The nanobody covered a surface of short helices and connecting loops, where an exposed tryptophan and other nonpolar side chains lay among charged and polar ones. This surface belonged to a helix-turn-helix transcriptional regulator from Oscillospiraceae, possibly represented here by a single domain. All structures and binding effects were computed, and none was measured in an experiment.

The target sequence was: MNSNTPQNIGEKIKQRRLELHMSLEDVARQIGVAKSTVYRYETEATRSVGLDKVDALAKALQVSPGYLMGWEEKESDTYYQLKTTLQELDLSEDDVAFLTSMAQKIARRKREDER

The starting nanobody sequence was: QVKLEESGGGLVQAGGSLRLSCAASGRTFSLYSMGWFRQTPGKERELVAAISRRSGRTHYADSVKGRFTISRDNAKSTVYLQMNSLKPEDTAVYYCAALSGFSYRIYWGPGTQVTVSS

In silico complex, binder last:
Amino acid sequence: MNSNTPQNIGEKIKQRRLELHMSLEDVARQIGVAKSTVYRYETEATRSVGLDKVDALAKALQVSPGYLMGWEEKESDTYYQLKTTLQELDLSEDDVAFLTSMAQKIARRKREDER
Amino acid sequence: QVKLEESGGGLVQAGGSLRLSCAASGRTFSLYSMGWFRQTPGKERELVAAISRRSGRTHYADSVKGRFTISRDNAKSTVYLQMNSLKPEDTAVYYCAALSGFSYRIYWGPGTQVTVSS
Repeated sequence: MNSNTPQNIGEKIKQRRLELHMSLEDVARQIGVAKSTVYRYETEATRSVGLDKVDALAKALQVSPGYLMGWEEKESDTYYQLKTTLQELDLSEDDVAFLTSMAQKIARRKREDER
Repeated sequence: QVKLEESGGGLVQAGGSLRLSCAASGRTFSLYSMGWFRQTPGKERELVAAISRRSGRTHYADSVKGRFTISRDNAKSTVYLQMNSLKPEDTAVYYCAALSGFSYRIYWGPGTQVTVSS
């Protein structure tokens, strides 16, 4: 087990909050809870955070809810910002899948050109 | 707009095995990270196993490591949970979940009951 890798939702919340230079109050204000509730989320483990609060935390901390819940790795900040920007364009998931396939073709072509 | 439907639940004796299946319809399956959650009365849903859309990497709750295996078949748009060495504490409603890597929405199946008798 990697000593610097957060293992539960509370550790992930705290590490990400500190990376973003946010206070407990900053997070609490954004998700509509008391400061002490955010402290409890960070210290009392995963089962104290309801699914509705996971979504709010993910947005406040600029991470995927899947990262907080433990089913995927953290995305880079640049990738997260790209996805949220695309969501503002009101694109369907099919549209985003199409854009993803085009990005993959570009990346493959770029690697071939570098040879 | 993905629809999920679980199957394979039921009653099994301790030490036994079950294989849960979750069929997805409606959208391109390979774009979703898939997971299995479970819930007992009075508790929040907990993650049991997950398989990432990007890397195919798997993650398991400590309580099921070595006993449960998640897998996916993109051609059949199906995710599976093989549950071996079942214990009474594994008794729960099991939910299939899909996380869109683009919208971050989580889609849930209706759930399937697994009951492990001693």

Residues were numbered consecutively along each chain, without an antibody numbering scheme. Each mutant carried one nanobody substitution and was compared with the best design so far, initially the starting sequence.

Tyr32Leu replaced a CDR1 tyrosine that hydrogen-bonded to the target's Glu93. Predicted affinity was essentially unchanged, and the starting design was retained. Leucine made no stable contact with the target, and the salt bridge from the binder's Arg27 to the target's Asp94 also disappeared. Both interactions were apparently dispensable at this stage.

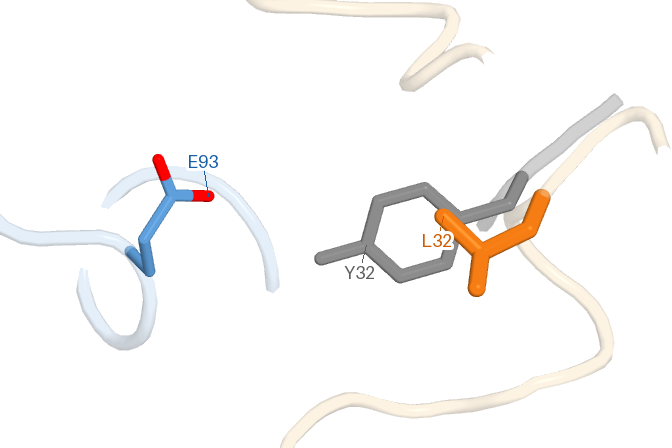
Tyr32Leu beside Glu93, with the old side chain in gray, the new one in orange and target residues in blue. These views use one predicted model apiece and draw its polar contacts as dashes; the discussion ignores those that don't recur across predictions.

In CDR3, Ser100 also hydrogen-bonded to the target's Glu93. The Ser100Leu mutant underperformed in silico and was discarded. No reliable binding arrangement emerged, so new contacts could not be assigned. Losing the hydroxyl while adding nonpolar bulk beside a carboxylate was a plausible cause.

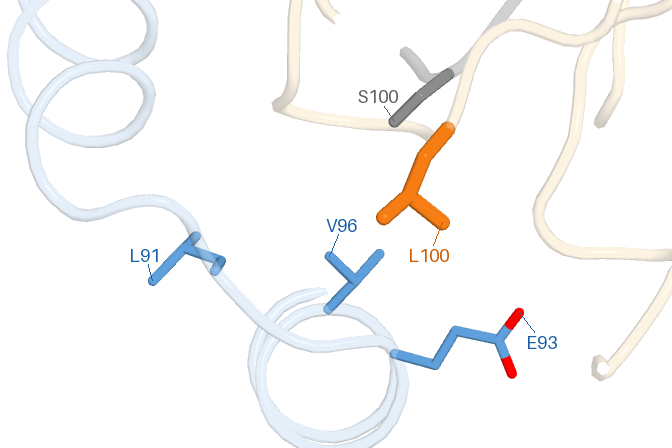
Ser100Leu with target residues Leu91, Glu93 and Val96.

Leu99Ser altered the neighboring CDR3 residue, which rested against the target's Trp71 and Glu72. The substitution was predicted to impair binding and was dropped. Again the complex could not be modelled with confidence, perhaps because serine was too small and polar to cover the tryptophan ring.

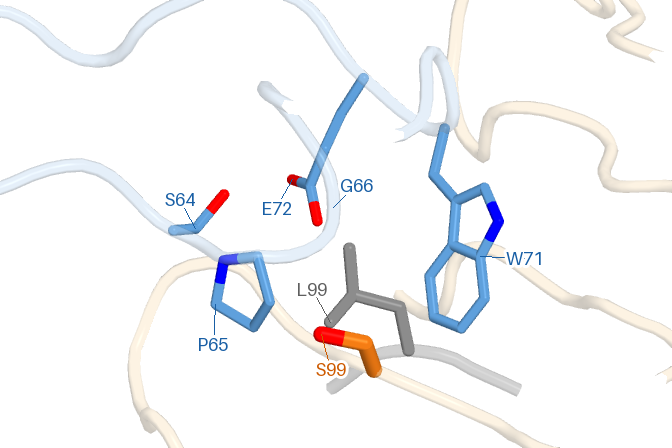
Leu99Ser with target residues Pro65, Trp71 and Glu72.

Ser103, another CDR3 hydrogen-bond partner of the target's Glu93, was changed by Ser103Arg. This mutant performed about as well as the starting design in silico and was not adopted. Arginine bonded to the backbone of the target's Leu91 instead of pairing with the glutamate, while the binder's Arg105 gained a salt bridge to the target's Asp55. The gains may simply have offset the lost bond.

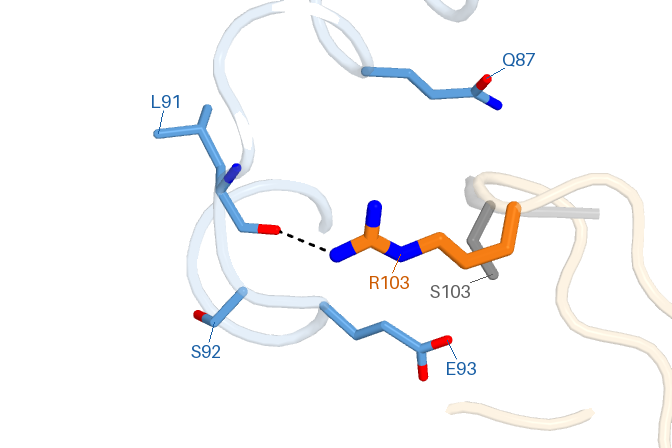
Ser103Arg with target residues Leu91, Ser92 and Glu93.

Phe102Tyr added a hydroxyl to a CDR3 ring that touched the target's Val96, at a position whose backbone hydrogen-bonded to the target's Gln87. Predicted affinity increased, making this the best design so far. Tyrosine kept those interactions, extended its packing to the target's Lys83, Leu86, Gln87, Leu91, Ser92 and Glu93, and hydrogen-bonded to the backbone of Gln87 and Leu91. The site seemed to suit a ring with a polar tip, able to cover nonpolar surface while satisfying backbone groups where a helix gave way to a loop.

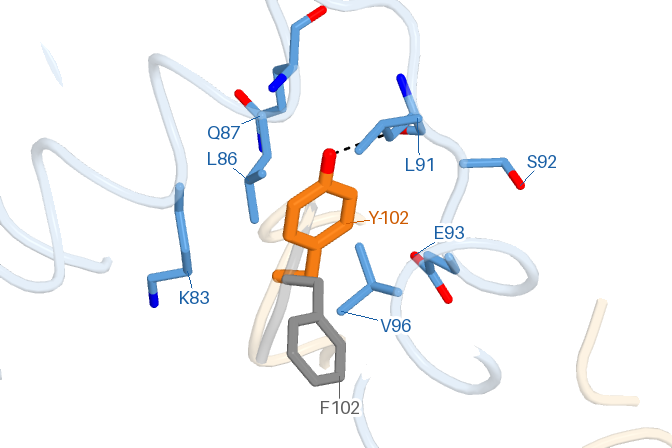
Phe102Tyr among target residues Lys83, Leu86, Gln87, Leu91, Glu93 and Val96.

With Tyr102 in place, Ser52Arg lengthened a CDR2 residue that only grazed the target's Trp71 and Glu72. The mutant underperformed in silico and was set aside. Arginine lay against Trp71 and hydrogen-bonded to the target backbone at Gly70 and Trp71, but the binder's His59 lost contact with Gly70, as did its Ser103 packing with Glu93. Accommodating the long side chain may have cost more than its new bonds returned.

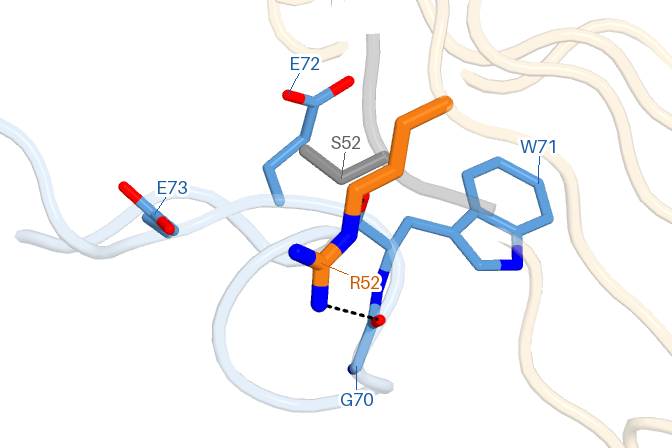
Ser52Arg with target residues Gly70, Trp71 and Glu72.

Ser52His put a compact ring at the same lightly engaged position. Predicted affinity held steady, so serine stayed. Histidine leaned on the target's Glu72, while the binder's Ser33 lost its hydrogen bond to that residue, suggesting a roughly even trade.

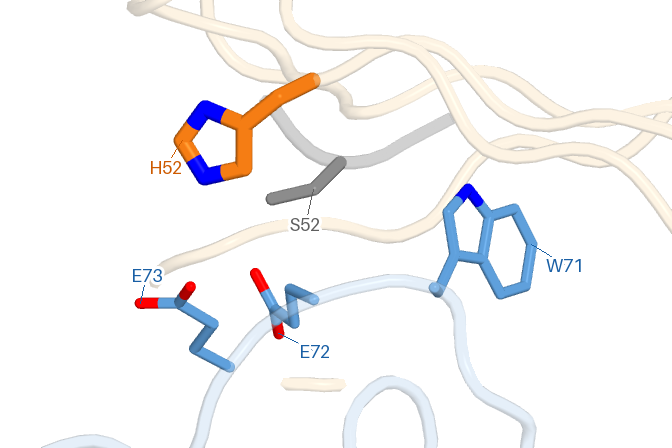
Ser52His with target residues Trp71, Glu72 and Glu73.

Tyr102Leu exchanged the ring nestled among the target's Leu86, Gln87, Leu91 and Val96 for a branched aliphatic group. Predicted affinity decreased, and tyrosine was kept. Leucine preserved the backbone bond to Gln87 and touched the target's Val96 and Ala97, but lacked tyrosine's broad packing and side-chain hydrogen bonds. Hydrophobicity alone appeared insufficient here.

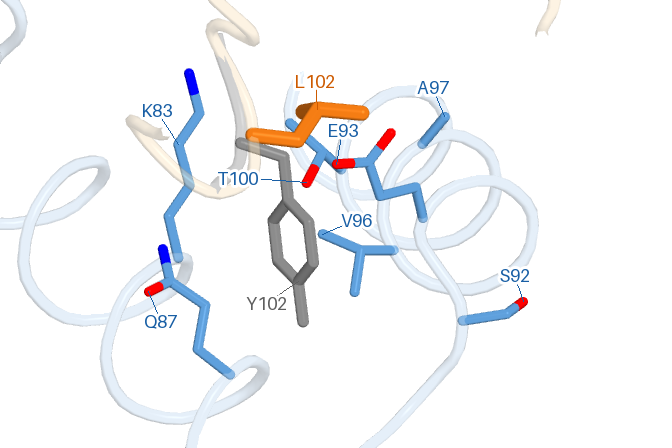
Tyr102Leu with target residues Gln87, Val96 and Ala97.

Leu99Phe introduced an aromatic ring where leucine met the target's Trp71 and Glu72. The substitution was predicted to improve binding and joined Tyr102 in the best design so far. Phenylalanine lay against the target's Pro65 and Trp71, and the nanobody shifted. Its Arg27 gained packing with the target's Asp94 and Phe98, and its Thr28 with Glu93, although its Phe37 and Ala97 left Trp71 and its Ser33 lost the bond to Glu72. A flat ring probably complemented the proline and tryptophan rings, though the repositioning may also have contributed.

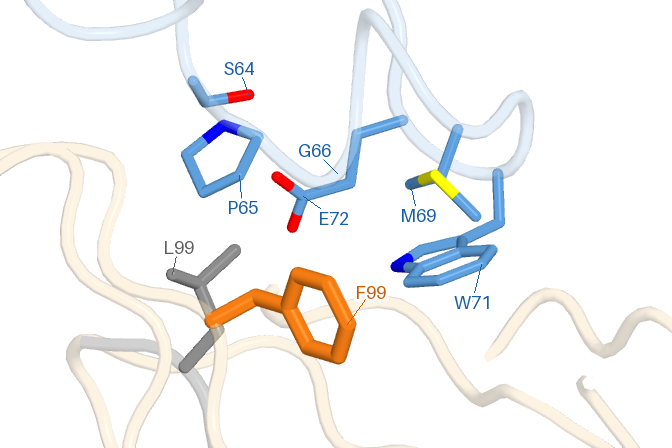
Leu99Phe with target residues Pro65, Met69, Trp71 and Glu72.

In this new arrangement, Ser33 of CDR1 hydrogen-bonded to the target's Trp71 and rested against Glu72. Ser33Thr gave it an extra methyl group. The mutant outperformed its parent in silico by a wide margin and became the best design so far. The roles were now reversed, with threonine packing against Trp71 and hydrogen-bonding to Glu72. The binder's Phe37 returned to Trp71, its Phe99 reached the target's Met69, and its Arg45 formed a backbone hydrogen bond with the target's Asn4. Threonine likely suited this boundary by offering a methyl to the ring and a hydroxyl to the glutamate.

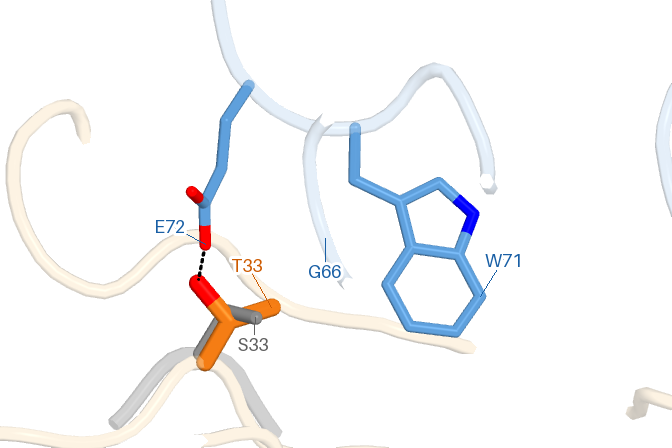
Ser33Thr with target residues Gly66, Trp71 and Glu72.

On this background, Tyr102Lys placed a flexible, charged chain where tyrosine packed from the target's Lys83 to Val96 and bonded to the backbone of Leu86, Gln87 and Leu91. Predicted affinity decreased sharply, and the mutant was rejected. Lysine found no lasting partner, the nanobody moved, and its Arg27 lost contact with the target's Asp94, Ala97 and Phe98. A positive charge was probably ill suited to a partly nonpolar site bordered by Lys83.

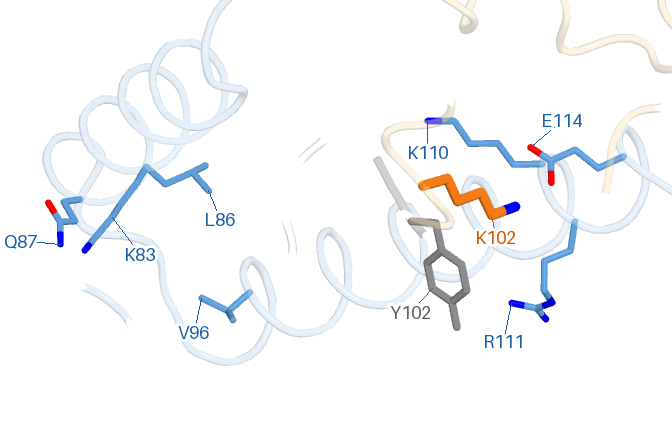
Tyr102Lys with target residues Lys83, Leu86, Gln87 and Val96.

Phe99Met substituted a flexible nonpolar chain for the ring touching the target's Pro65, Met69 and Trp71. It was predicted to impair binding severely, so phenylalanine remained. Methionine reached the target's Gly66 and Trp71 but neither Pro65 nor Met69, and the binder shifted, losing several CDR1 contacts. The ring's shape and rigidity seemed to matter as well as its nonpolar character.

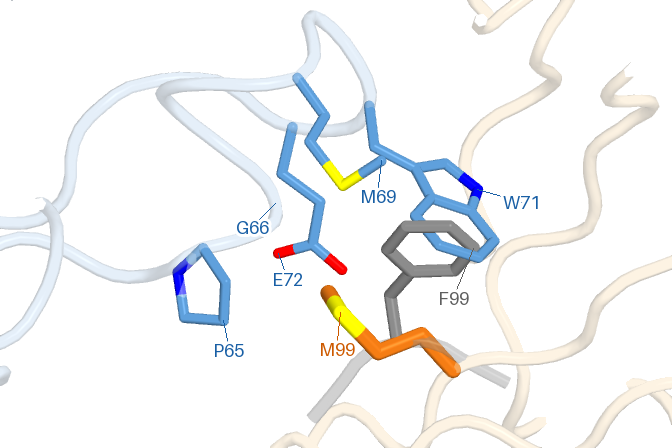
Phe99Met with target residues Pro65, Gly66, Met69 and Trp71.

Tyr102His offered a smaller, more polar ring in place of the tyrosine that bonded to the target backbone at Leu86, Gln87 and Leu91. This mutant greatly underperformed in silico and was not carried forward. Histidine retained only its own backbone bond to Gln87 and packing against the target's Glu93. It was probably too short to fill the site, and new salt bridges from the binder's Arg27 and Arg53 did not compensate.

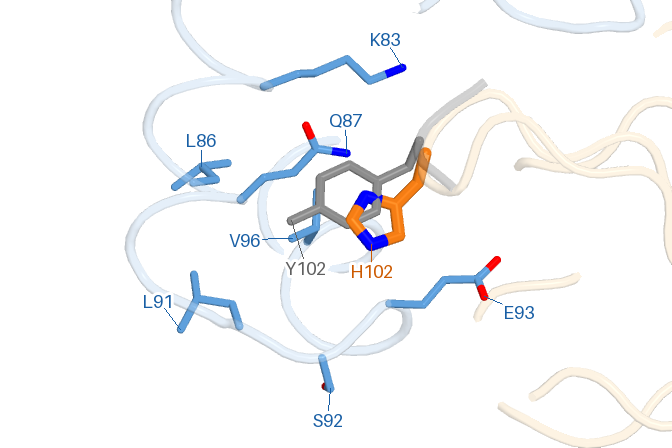
Tyr102His with target residues Leu86, Gln87, Leu91 and Glu93.

Phe99Thr put a short, branched side chain in place of the ring facing the target's Pro65, Met69 and Trp71. Predicted affinity decreased steeply, and the substitution was abandoned. As with serine here, no dependable model of the complex resulted, consistent with a need for a large nonpolar surface.

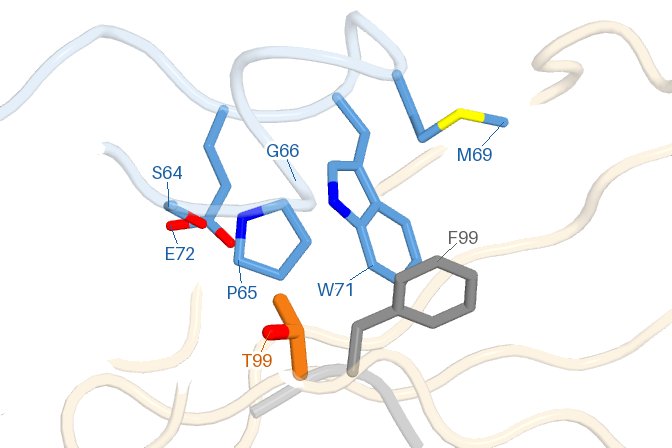
Phe99Thr with target residues Pro65, Met69 and Trp71.

Tyr107Trp enlarged a CDR3 residue that both packed against and hydrogen-bonded to the target's Glu93. The change was predicted to impair binding substantially, and tyrosine stayed. Tryptophan scarcely reached Glu93, and the binder's Phe99 lost contact with the target's Met69. The bulkier ring probably could not reproduce the placement of tyrosine's hydroxyl.

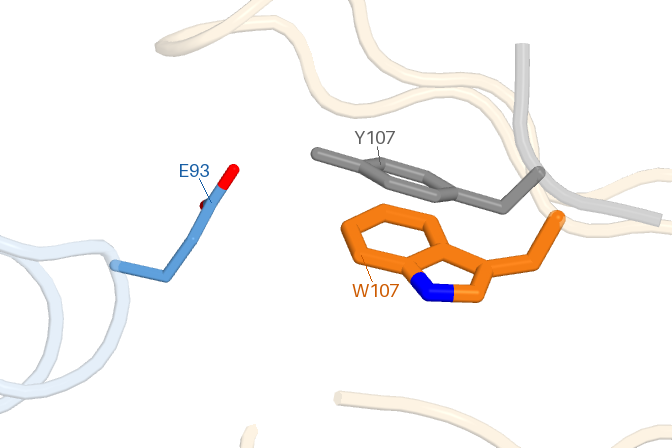
Tyr107Trp beside target residue Glu93.

Tyr32Val shortened the CDR1 tyrosine, which by now packed against the target's Glu93 as well as hydrogen-bonding to it. The mutant underperformed the best design so far in silico and was discarded. Valine made only glancing contact with Glu93, the binder's Arg27 lost its salt bridge to the target's Asp94, and its Tyr102 lost the bond to the target's Leu86. Since leucine had been tolerated earlier, either valine fitted less well or the tyrosine had become more important in the shifted interface.

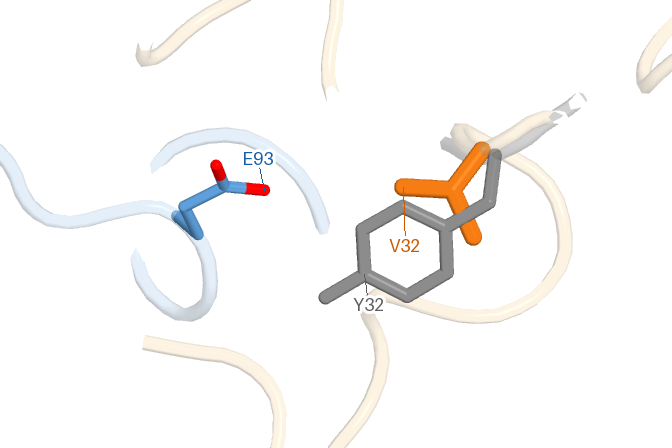
Tyr32Val beside target residue Glu93.

The best design overall combined Ser33Thr, Leu99Phe and Phe102Tyr. It far outperformed the starting nanobody in silico, and its interface was predicted with confidence.

Its sequence was: QVKLEESGGGLVQAGGSLRLSCAASGRTFSLYTMGWFRQTPGKERELVAAISRRSGRTHYADSVKGRFTISRDNAKSTVYLQMNSLKPEDTAVYYCAAFSGYSYRIYWGPGTQVTVSS

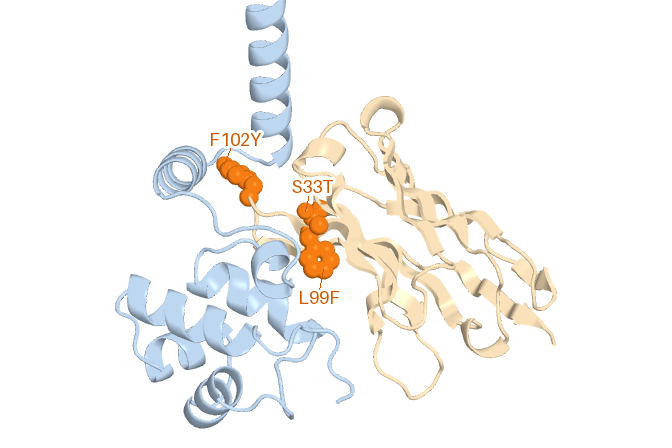
The final complex, with the target in pale blue, the binder in pale orange and side chains differing from the start as orange spheres.

The predictions favored a binder that engaged three parts of this target. Around the target's Trp71, they favored phenylalanine at binder position 99, also covering Pro65 and Met69, and threonine at 33, combining packing with a hydrogen bond to Glu72. Among the target's Leu86, Gln87, Leu91 and Val96, they favored tyrosine at 102, for its broad ring and polar tip. At the target's Glu93, they favored keeping the hydroxyl-bearing side chains at binder positions 32, 100 and 107, while position 103 also tolerated arginine. They disfavored small or flexible residues at 99, shorter or charged ones at 102, leucine at 100, tryptophan at 107, valine at 32 and arginine at 52, where added contacts brought no predicted benefit.